# An antibody Fv against the toxin CcdB

CcdB is a bacterial toxin, and the version studied here comes from Betaproteobacteria. The binding site spans loops, strands and helices, mixing hydrophobic patches with charged side chains.

Target: MQYDVFDNPSPRTRDTYPYVLDIQSDLLRSLPTRMVAPLAATSLAASQLPSRLCPVIPINGRKLTLVPFEAAPLDKRFLKKSIANAKNRADDIVAAMDAVISGI

Starting design: VH: QVQLVQSGGEVKKPGASVKVSCKASGYTLPSLIISWVRQAPGQGLEWMGWIMVGYGLKNYEQKFQGRVTMTTDTSTGTAYMELRSLTSDDTAVYYCARPGQDEDGFFAIYSLDVWGQGTTVTVSS VL: DIQLTQSPDSLAVSLGERATINCKSSQSDGQLKPIPKRRAWYQQKPGQPPKLLIYWIKNRASGVPDRFSGSGSGTDFTLTISSLQAEDVAVYYCQQKFFFRVTFGGGTKVDIK

A model of the two together, with the target as the first chain:
């Protein structure tokens, strides 16, 4: 479901990106993949990127940074049980994705 | 297992177009990125762009903007690359390639694990 | 705009000795330090498509022998063949992805001395 948050299935990146955020429209639910963007454990906003491009999203009390320019399709088989949903931050998420598409 | 099979070699005249096909086989093709890479004789690898199957998203290297069109036919699992207004500088082997399908594939999508056999395009008068 | 500079252009190494190939990105990543770098190495033998050796800087692809290793940080990354074998004679290419751009290095030809 759109804005669902999952554990990152990649062992090699999980320390940096503990979770992935599903950003795919439910109109595309029949595809065998989901478009996901990573949620980073380390603050990127401290020095380097505009907060509008990489917004901080609280997930179960933990502050995570969305990294929209690392978005990619992921096979649904690697997405297990959703641990949260970030629909309450949809406007910030959409604005960040728009900034990547429009400004890069 | 996974194979990418490309169309056969072609000889073209300057100003013509070429359309190379790339058919995936061996497993269900999810909405993955298909990249196109070319290699002129005796030269290195040159990335041309990618297309995300099923999403309709594309990214072309600036050098090819306006001359290249990448498409897919999801019913047959085939990707296409069309290069227009050919010159002798376009003589090359053209490859399609994609990442493998595993848990690391999400974060390694531009690490091209599966390659087609290549299609030789020769542009001469 | 990212450029990858491979060095050397060619390399001759005795059988069983170490071969080292370097790749340098023109783009500083100092402002993106926490973000993993998408960097890879490919081997290409004459008449064949490239073969993925290393992805994500240091991870060997399936079936790649242990003598191949990758390392790197910042703008620099390296492919090492710890003990060159006859079948390792090939051209090697580095690759980087930054945002939506993919760039290959110019290639390094490895021969037996």
């Amino acid at each position: 479901m759109q804005y669902d948050v999952f554990d990152n299935p990649s062992p090699r990146t999980r320390d940096t990106y503990p979770y992935v955020l599903d950003i795919q429209s439910d109109l595309l639910r029949s595809l065998p993949t989901r478009m996901v963007a990573p949620l980073a454990a380390t603050s990127l906003a401290a020095s380097q990127l505009p907060s509008r491009l990489c917004p901080v999203i609280p997930i179960n009390g933990r502050k995570l940074t969305l990294v929209p320019f690392e978005a990619a399709p992921l096979d649904k088989r690697f997405l297990k049980k959703s641990i949260a949903n970030a629909k309450n931050r949809a406007d910030d998420i959409v604005a960040a994705m728009d900034a990547v598409i429009s400004g890069i | 297992q996974v194979q990418l099979v490309q169309s056969g070699g072609e000889v073209k005249k300057p100003g013509a177009s070429v359309k190379v096909s790339c058919k995936a086989s061996g497993y269900t093709l999810p909405s993955l990125i298909i990249s196109w890479v070319r290699q002129a004789p005796g030269q290195g690898l040159e990335w041309m762009g990618w297309i995300m199957v099923g999403y309709g998203l594309k990214n072309y290297e600036q050098k090819f903007q306006g001359r290249v069109t990448m498409t897919t036919d999801t019913s047959t699992g085939t990707a296409y690359m069309e290069l227009r207004s050919l010159t002798s500088d376009d003589t090359a082997v053209y490859y399609c390639a994609r990442p493998g399908q595993d848990e690391d594939g999400f974060f390694a999508i531009y690490s091209l694990d599966v390659w087609g056999q290549g299609t030789t395009v020769t542009v001469s008068s | 705009d990212i450029q990858l500079t491979q060095s050397p252009d060619s390399l001759a190494v005795s059988l069983g000795e170490r071969a080292t190939i370097n790749c340098k990105s023109s783009q500083s990543d100092g402002q993106l330090k926490p973000i993993p770098k998408r960097r890879a190495w490919y081997q290409q033998k004459p008449g064949q498509p490239p073969k993925l050796l290393i992805y994500w800087i240091k991870n060997r692809a399936s079936g790649v022998p242990d003598r191949f290793s990758g390392s790197g940080s910042g703008t620099d990354f390296t492919l090492t063949i710890s003990s060159l074998q006859a079948e390792d004679v090939a051209v090697y290419y580095c690759q980087q992805k930054f945002f939506f751009r993919v760039t290959f290095g110019g290639g390094t030809k490895v021969d037996i001395k």

Numbering is sequential along each chain, and binder residues are marked VH or VL. All structures and binding outcomes are computational estimates, and none has been measured.

## Aromatic contacts of CDR-H2 and CDR-H3

Round 1 pairs VH Y55F with VL L32K. VH Tyr55 hydrogen-bonds to the target's Gln24 and Thr33 and lies against Leu28, Leu31, Met35 and Pro73, while VL Leu32 touches target Leu49. The variant is predicted to bind worse, and no reliable pose emerges. Either the missing hydroxyl or the charge beside a leucine could be responsible.

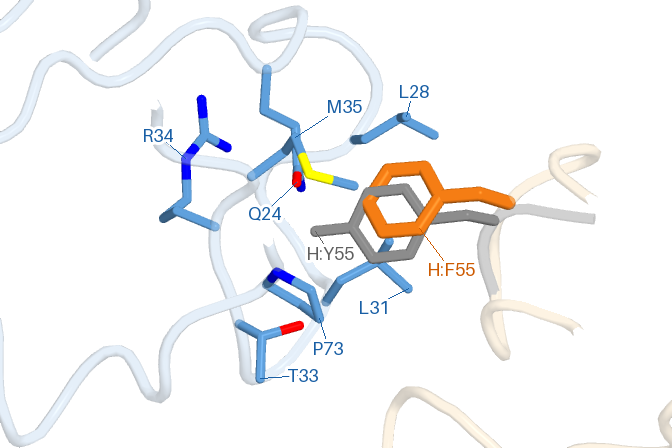
VH Y55F near target Gln24 and Thr33, with the old side chain gray, the new one orange and target residues blue. Each close-up shows one of several predicted models, with close polar atoms joined by dashes; the description keeps to bonds found in a majority of the models.

Round 2 combines VH Y55K, at the same tyrosine, with VL Y55W, whose framework tyrosine hydrogen-bonds to target Arg12. What they produce is weaker predicted binding. The pose is again uncertain, and both replacements remove a hydrogen-bonding hydroxyl.

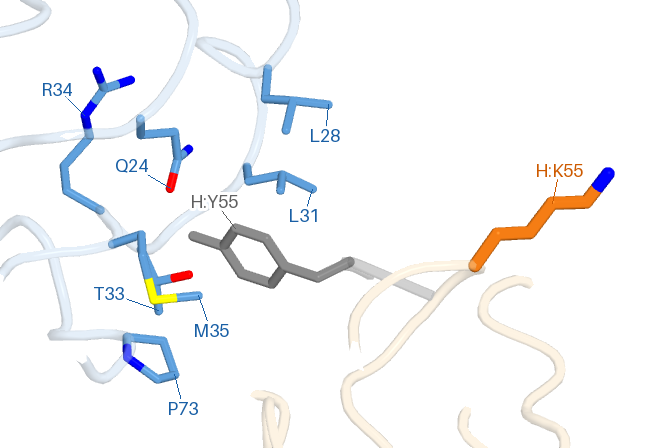
VH Y55K laid onto the earlier pose, near target Gln24, Leu28 and Thr33.

Round 3 tests VH F107D, where the phenylalanine rests against target Asn8, Ser10, Thr13, Tyr17 and Pro38. Put simply, the binder is expected to stick far less tightly. It finds no dependable pose, plausibly because a small carboxylate cannot fill the ring's space.

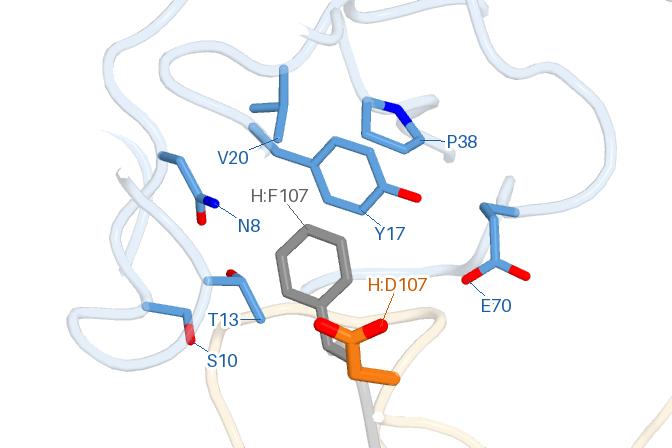
VH F107D laid onto the earlier pose, near target Asn8, Tyr17 and Pro38.

## CDR-L1 and the VH loops

Round 4 makes VL P34D, replacing a proline that contacts target Thr42 and Leu44. The variant performs better than the running best in the prediction and is carried forward. VL Asp34 only grazes target Thr16, but VH Gln101 gains a hydrogen bond to target Asp75 and VH Glu103 a salt bridge to Arg12, while giving up Pro9 and Phe78. The benefit may therefore be indirect.

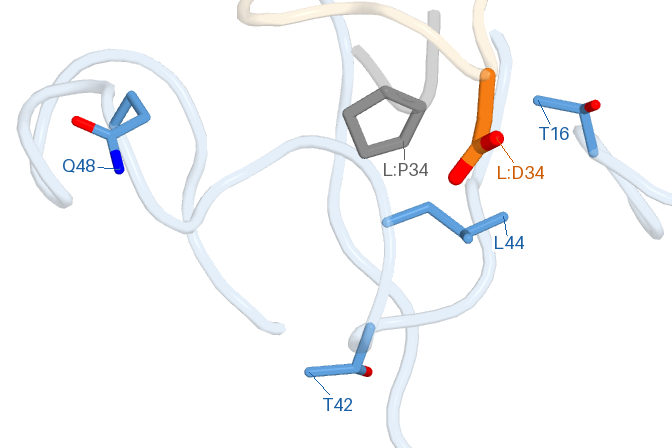
VL P34D near target Thr16, Thr42 and Leu44.

Round 5 tries VH M52Y, at a methionine lying against target Met35. The variant is predicted to bind worse. The tyrosine reaches both Met35 and Pro73, so the contacts do not explain the loss.

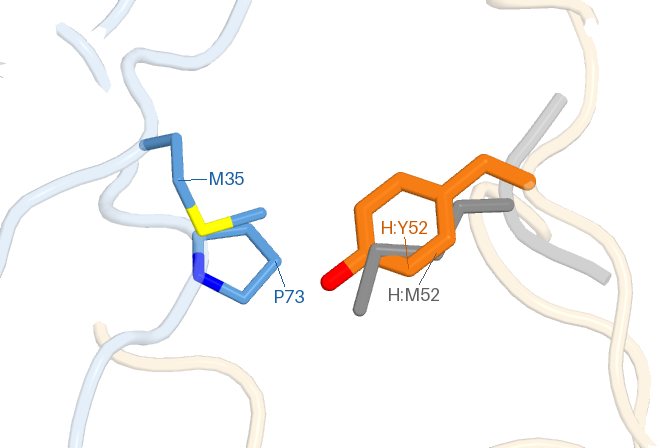
VH M52Y beside target Met35 and Pro73.

Round 6 introduces VH D104L, where the aspartate hydrogen-bonds to target Ser10 and forms a salt bridge with Arg12. The result is much weaker predicted binding. No trustworthy pose remains, probably because leucine can make neither polar interaction.

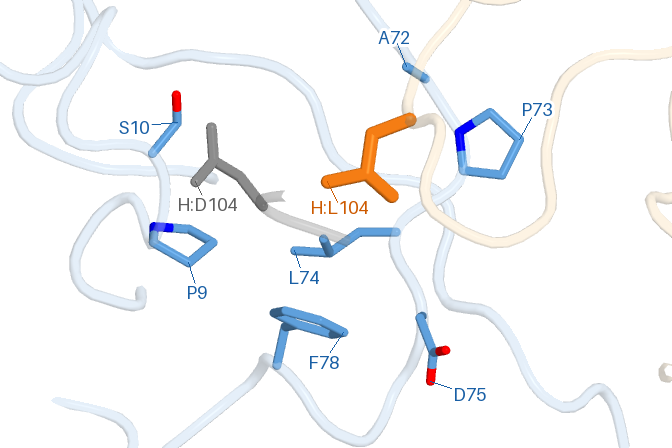
VH D104L laid onto the earlier pose, near target Pro9, Ser10 and Asp75.

Round 7 makes VH L32E, at a leucine with no consistent target contact. This binder is expected to stick less tightly. The glutamate brushes target Pro73, and VH Gln101 and Gly105 lose their hydrogen bonds to target Asp75, suggesting that the new charge unsettles CDR-H3.

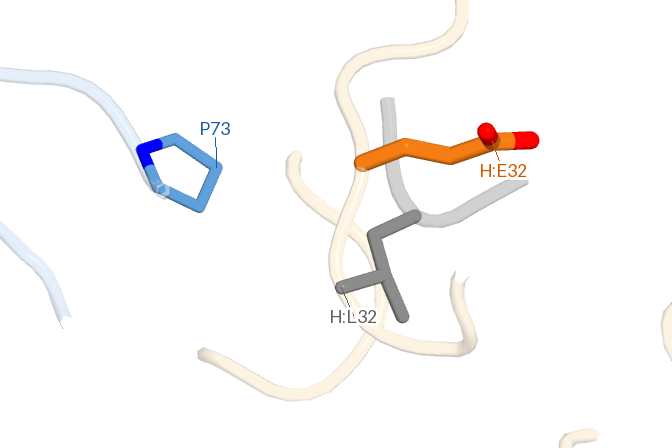
VH L32E near target Pro73, with the old binder laid onto the new pose.

## The VL loops and the CDR-H3 backbone

Round 8 combines VL L32F and VL N59D. VL Leu32 sits against target Leu49 and Phe69, and VL Asn59 makes only glancing contact with Arg12. The variant is computed to perform far better than the running best, and both replacements are kept. VL Phe32 retains both hydrophobic partners, VL Asp59 forms a salt bridge with Arg12, and VL Phe100 adds contact with target Ala71. The larger ring and the charge pairing may both help, but their shares cannot be separated.

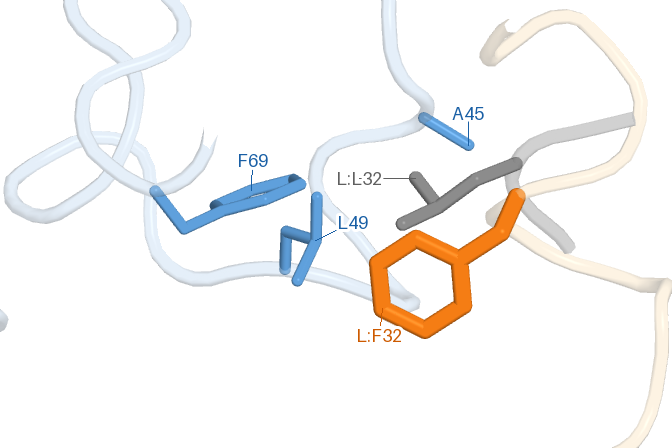
VL L32F beside target Ala45, Leu49 and Phe69.

Round 9 pairs VH G105T with VL I35Q. The glycine makes a backbone-to-backbone hydrogen bond with target Asp75, and the isoleucine rests on Glu70. The variant is predicted to bind worse. The pose shifts, the threonine has no stable partner, and the glutamine merely skims Glu70 and nearby residues. Lost hydrogen bonds to target Asp75 and Ser10 suggest a disturbed CDR-H3, though either replacement could contribute.

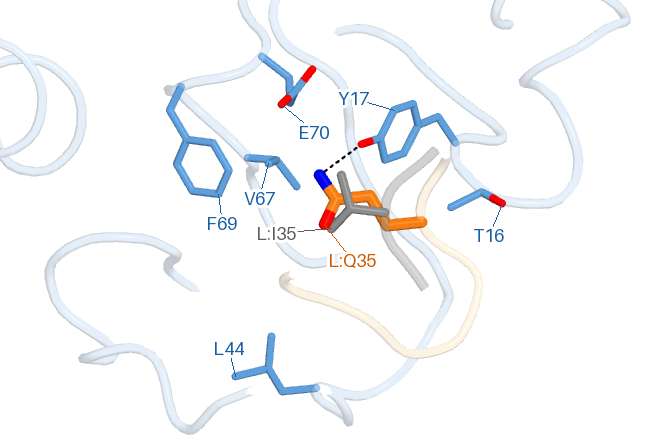
VL I35Q near target Thr16, Tyr17, Phe69 and Glu70.

Round 10 tests VL D34Y with VL D59I. VL Asp34 lightly touches target Thr16 and Thr42, while VL Asp59 pairs with Arg12. Together they produce much weaker predicted binding. In a shifted pose, the tyrosine contacts target Leu44 and Phe69 and hydrogen-bonds to Glu70, while the isoleucine simply lies against Arg12. The new contacts apparently cannot offset losing the salt bridge and the VH bonds to target Asp75.

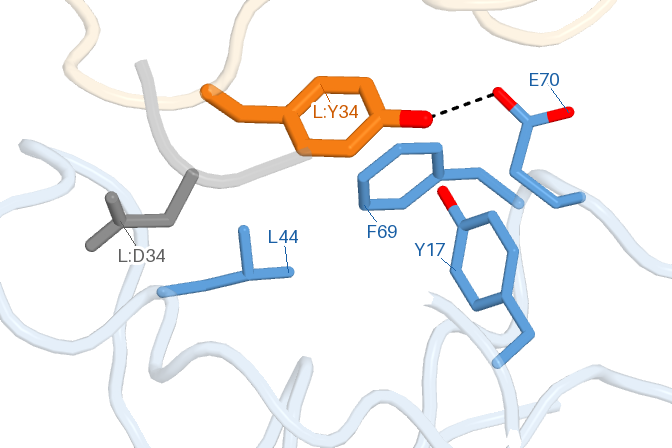
VL D34Y near target Leu44, Phe69 and Glu70, with the old binder laid onto the new pose.

Round 11 makes VH G105L alone, at the glycine bonded to target Asp75. The binder is expected to stick far less tightly. Leucine finds no lasting contact, and the CDR-H3 hydrogen bonds to Asp75 and Ser10 disappear, as with threonine. The loop probably needs glycine's small size or backbone freedom.

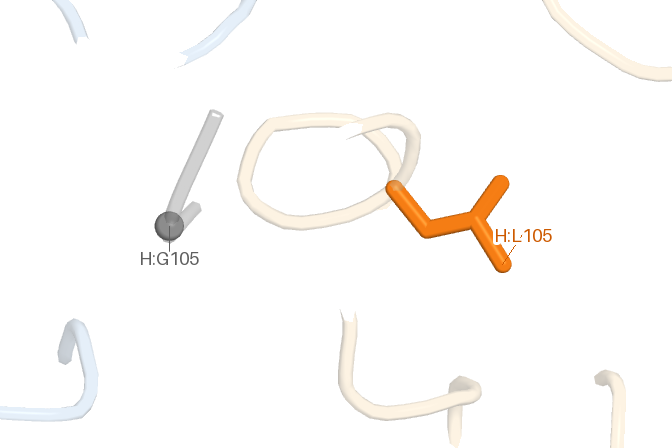
VH G105L, with the old binder laid onto the new pose and no target residue close enough to draw.

## CDR-L1, CDR-L3 and their surroundings

Round 12 tries VL D29L, at an aspartate that makes no regular target contact. The variant is predicted to perform on par with the running best and is not kept. The leucine also stays clear of the target, which likely explains the tolerance.

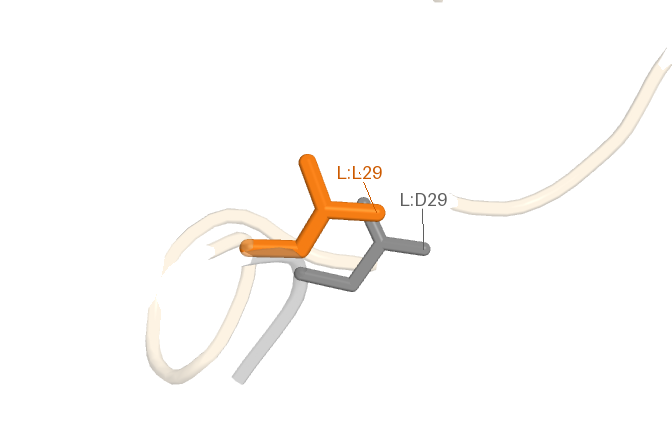
VL D29L, with no target residue close enough to draw.

Round 13 combines VL D59A with VL F100K. The aspartate pairs with target Arg12, and the phenylalanine covers Phe69, Ala71 and Val100. The variant is predicted to bind far worse. Alanine touches Arg12 without a salt bridge, and lysine only grazes target Gly103. Losing either the charge pair or the hydrophobic cover could account for the drop.

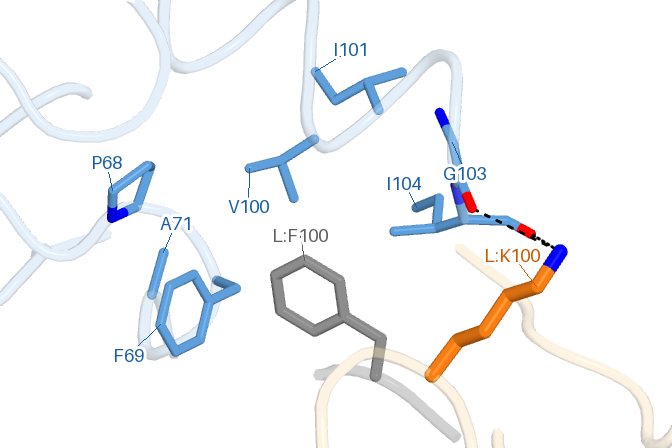
VL F100K near target Phe69, Ala71, Val100 and Gly103.

Round 14 pairs VH Y55V with VL F100H, replacing the tyrosine bonded to target Gln24 and Thr33 and the phenylalanine over Phe69, Ala71 and Val100. The outcome is weaker predicted binding. Valine reaches only Leu28, and histidine just brushes Phe69 and Val100. Both sites seem underfilled, although neither is tested alone.

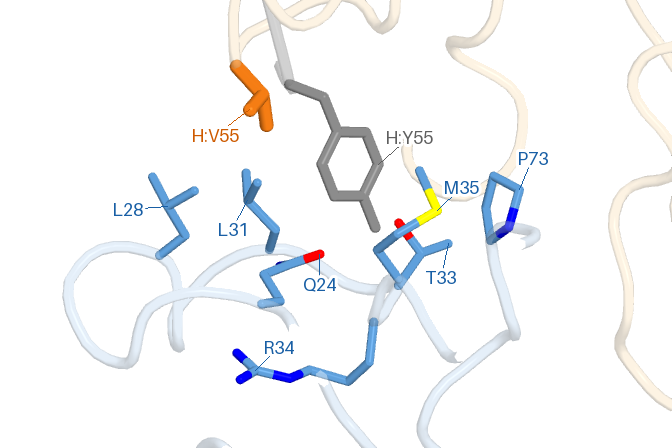
VH Y55V near target Gln24, Leu28 and Thr33.

## The resulting interface

The best design is the round 8 variant, carrying VL L32F, P34D and N59D. It is predicted to bind far better than the starting design, with moderate confidence in the modelled interface.

Final design: VH: QVQLVQSGGEVKKPGASVKVSCKASGYTLPSLIISWVRQAPGQGLEWMGWIMVGYGLKNYEQKFQGRVTMTTDTSTGTAYMELRSLTSDDTAVYYCARPGQDEDGFFAIYSLDVWGQGTTVTVSS VL: DIQLTQSPDSLAVSLGERATINCKSSQSDGQFKDIPKRRAWYQQKPGQPPKLLIYWIKDRASGVPDRFSGSGSGTDFTLTISSLQAEDVAVYYCQQKFFFRVTFGGGTKVDIK

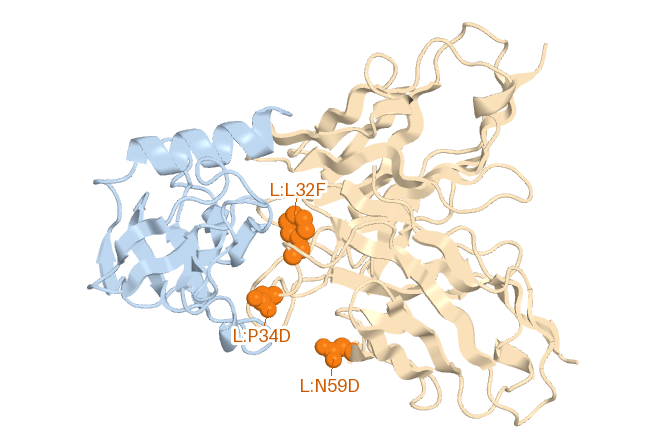
The final complex, with the target pale blue, the binder pale orange and side chains that differ from the start as orange spheres.

## What CcdB wants from a binder

In CDR-H3, the predictions favor aspartate at VH 104 for target Ser10, glycine at VH 105 for the backbone bond to Asp75, and phenylalanine at VH 107, which ends up against Thr33 and Pro73. They also prefer methionine over tyrosine at VH 52, and aspartate over proline at VL 34.

With less certainty, because the evidence comes from paired replacements, they favor tyrosine at VH 55 for target Gln24 and Thr33, aspartate at VL 59 for Arg12, and phenylalanines at VL 32 and VL 100 around Phe69. VL Arg38 and Lys97 pair with target Glu70 but are untested.

The predictions argue against charges in place of hydrophobic contacts, stripping the acidic partners from Arg12, and adding bulk at VH 105. Even a position with no consistent contact needs care: VL 29 tolerates leucine, whereas glutamate at VH 32 weakens modelled binding.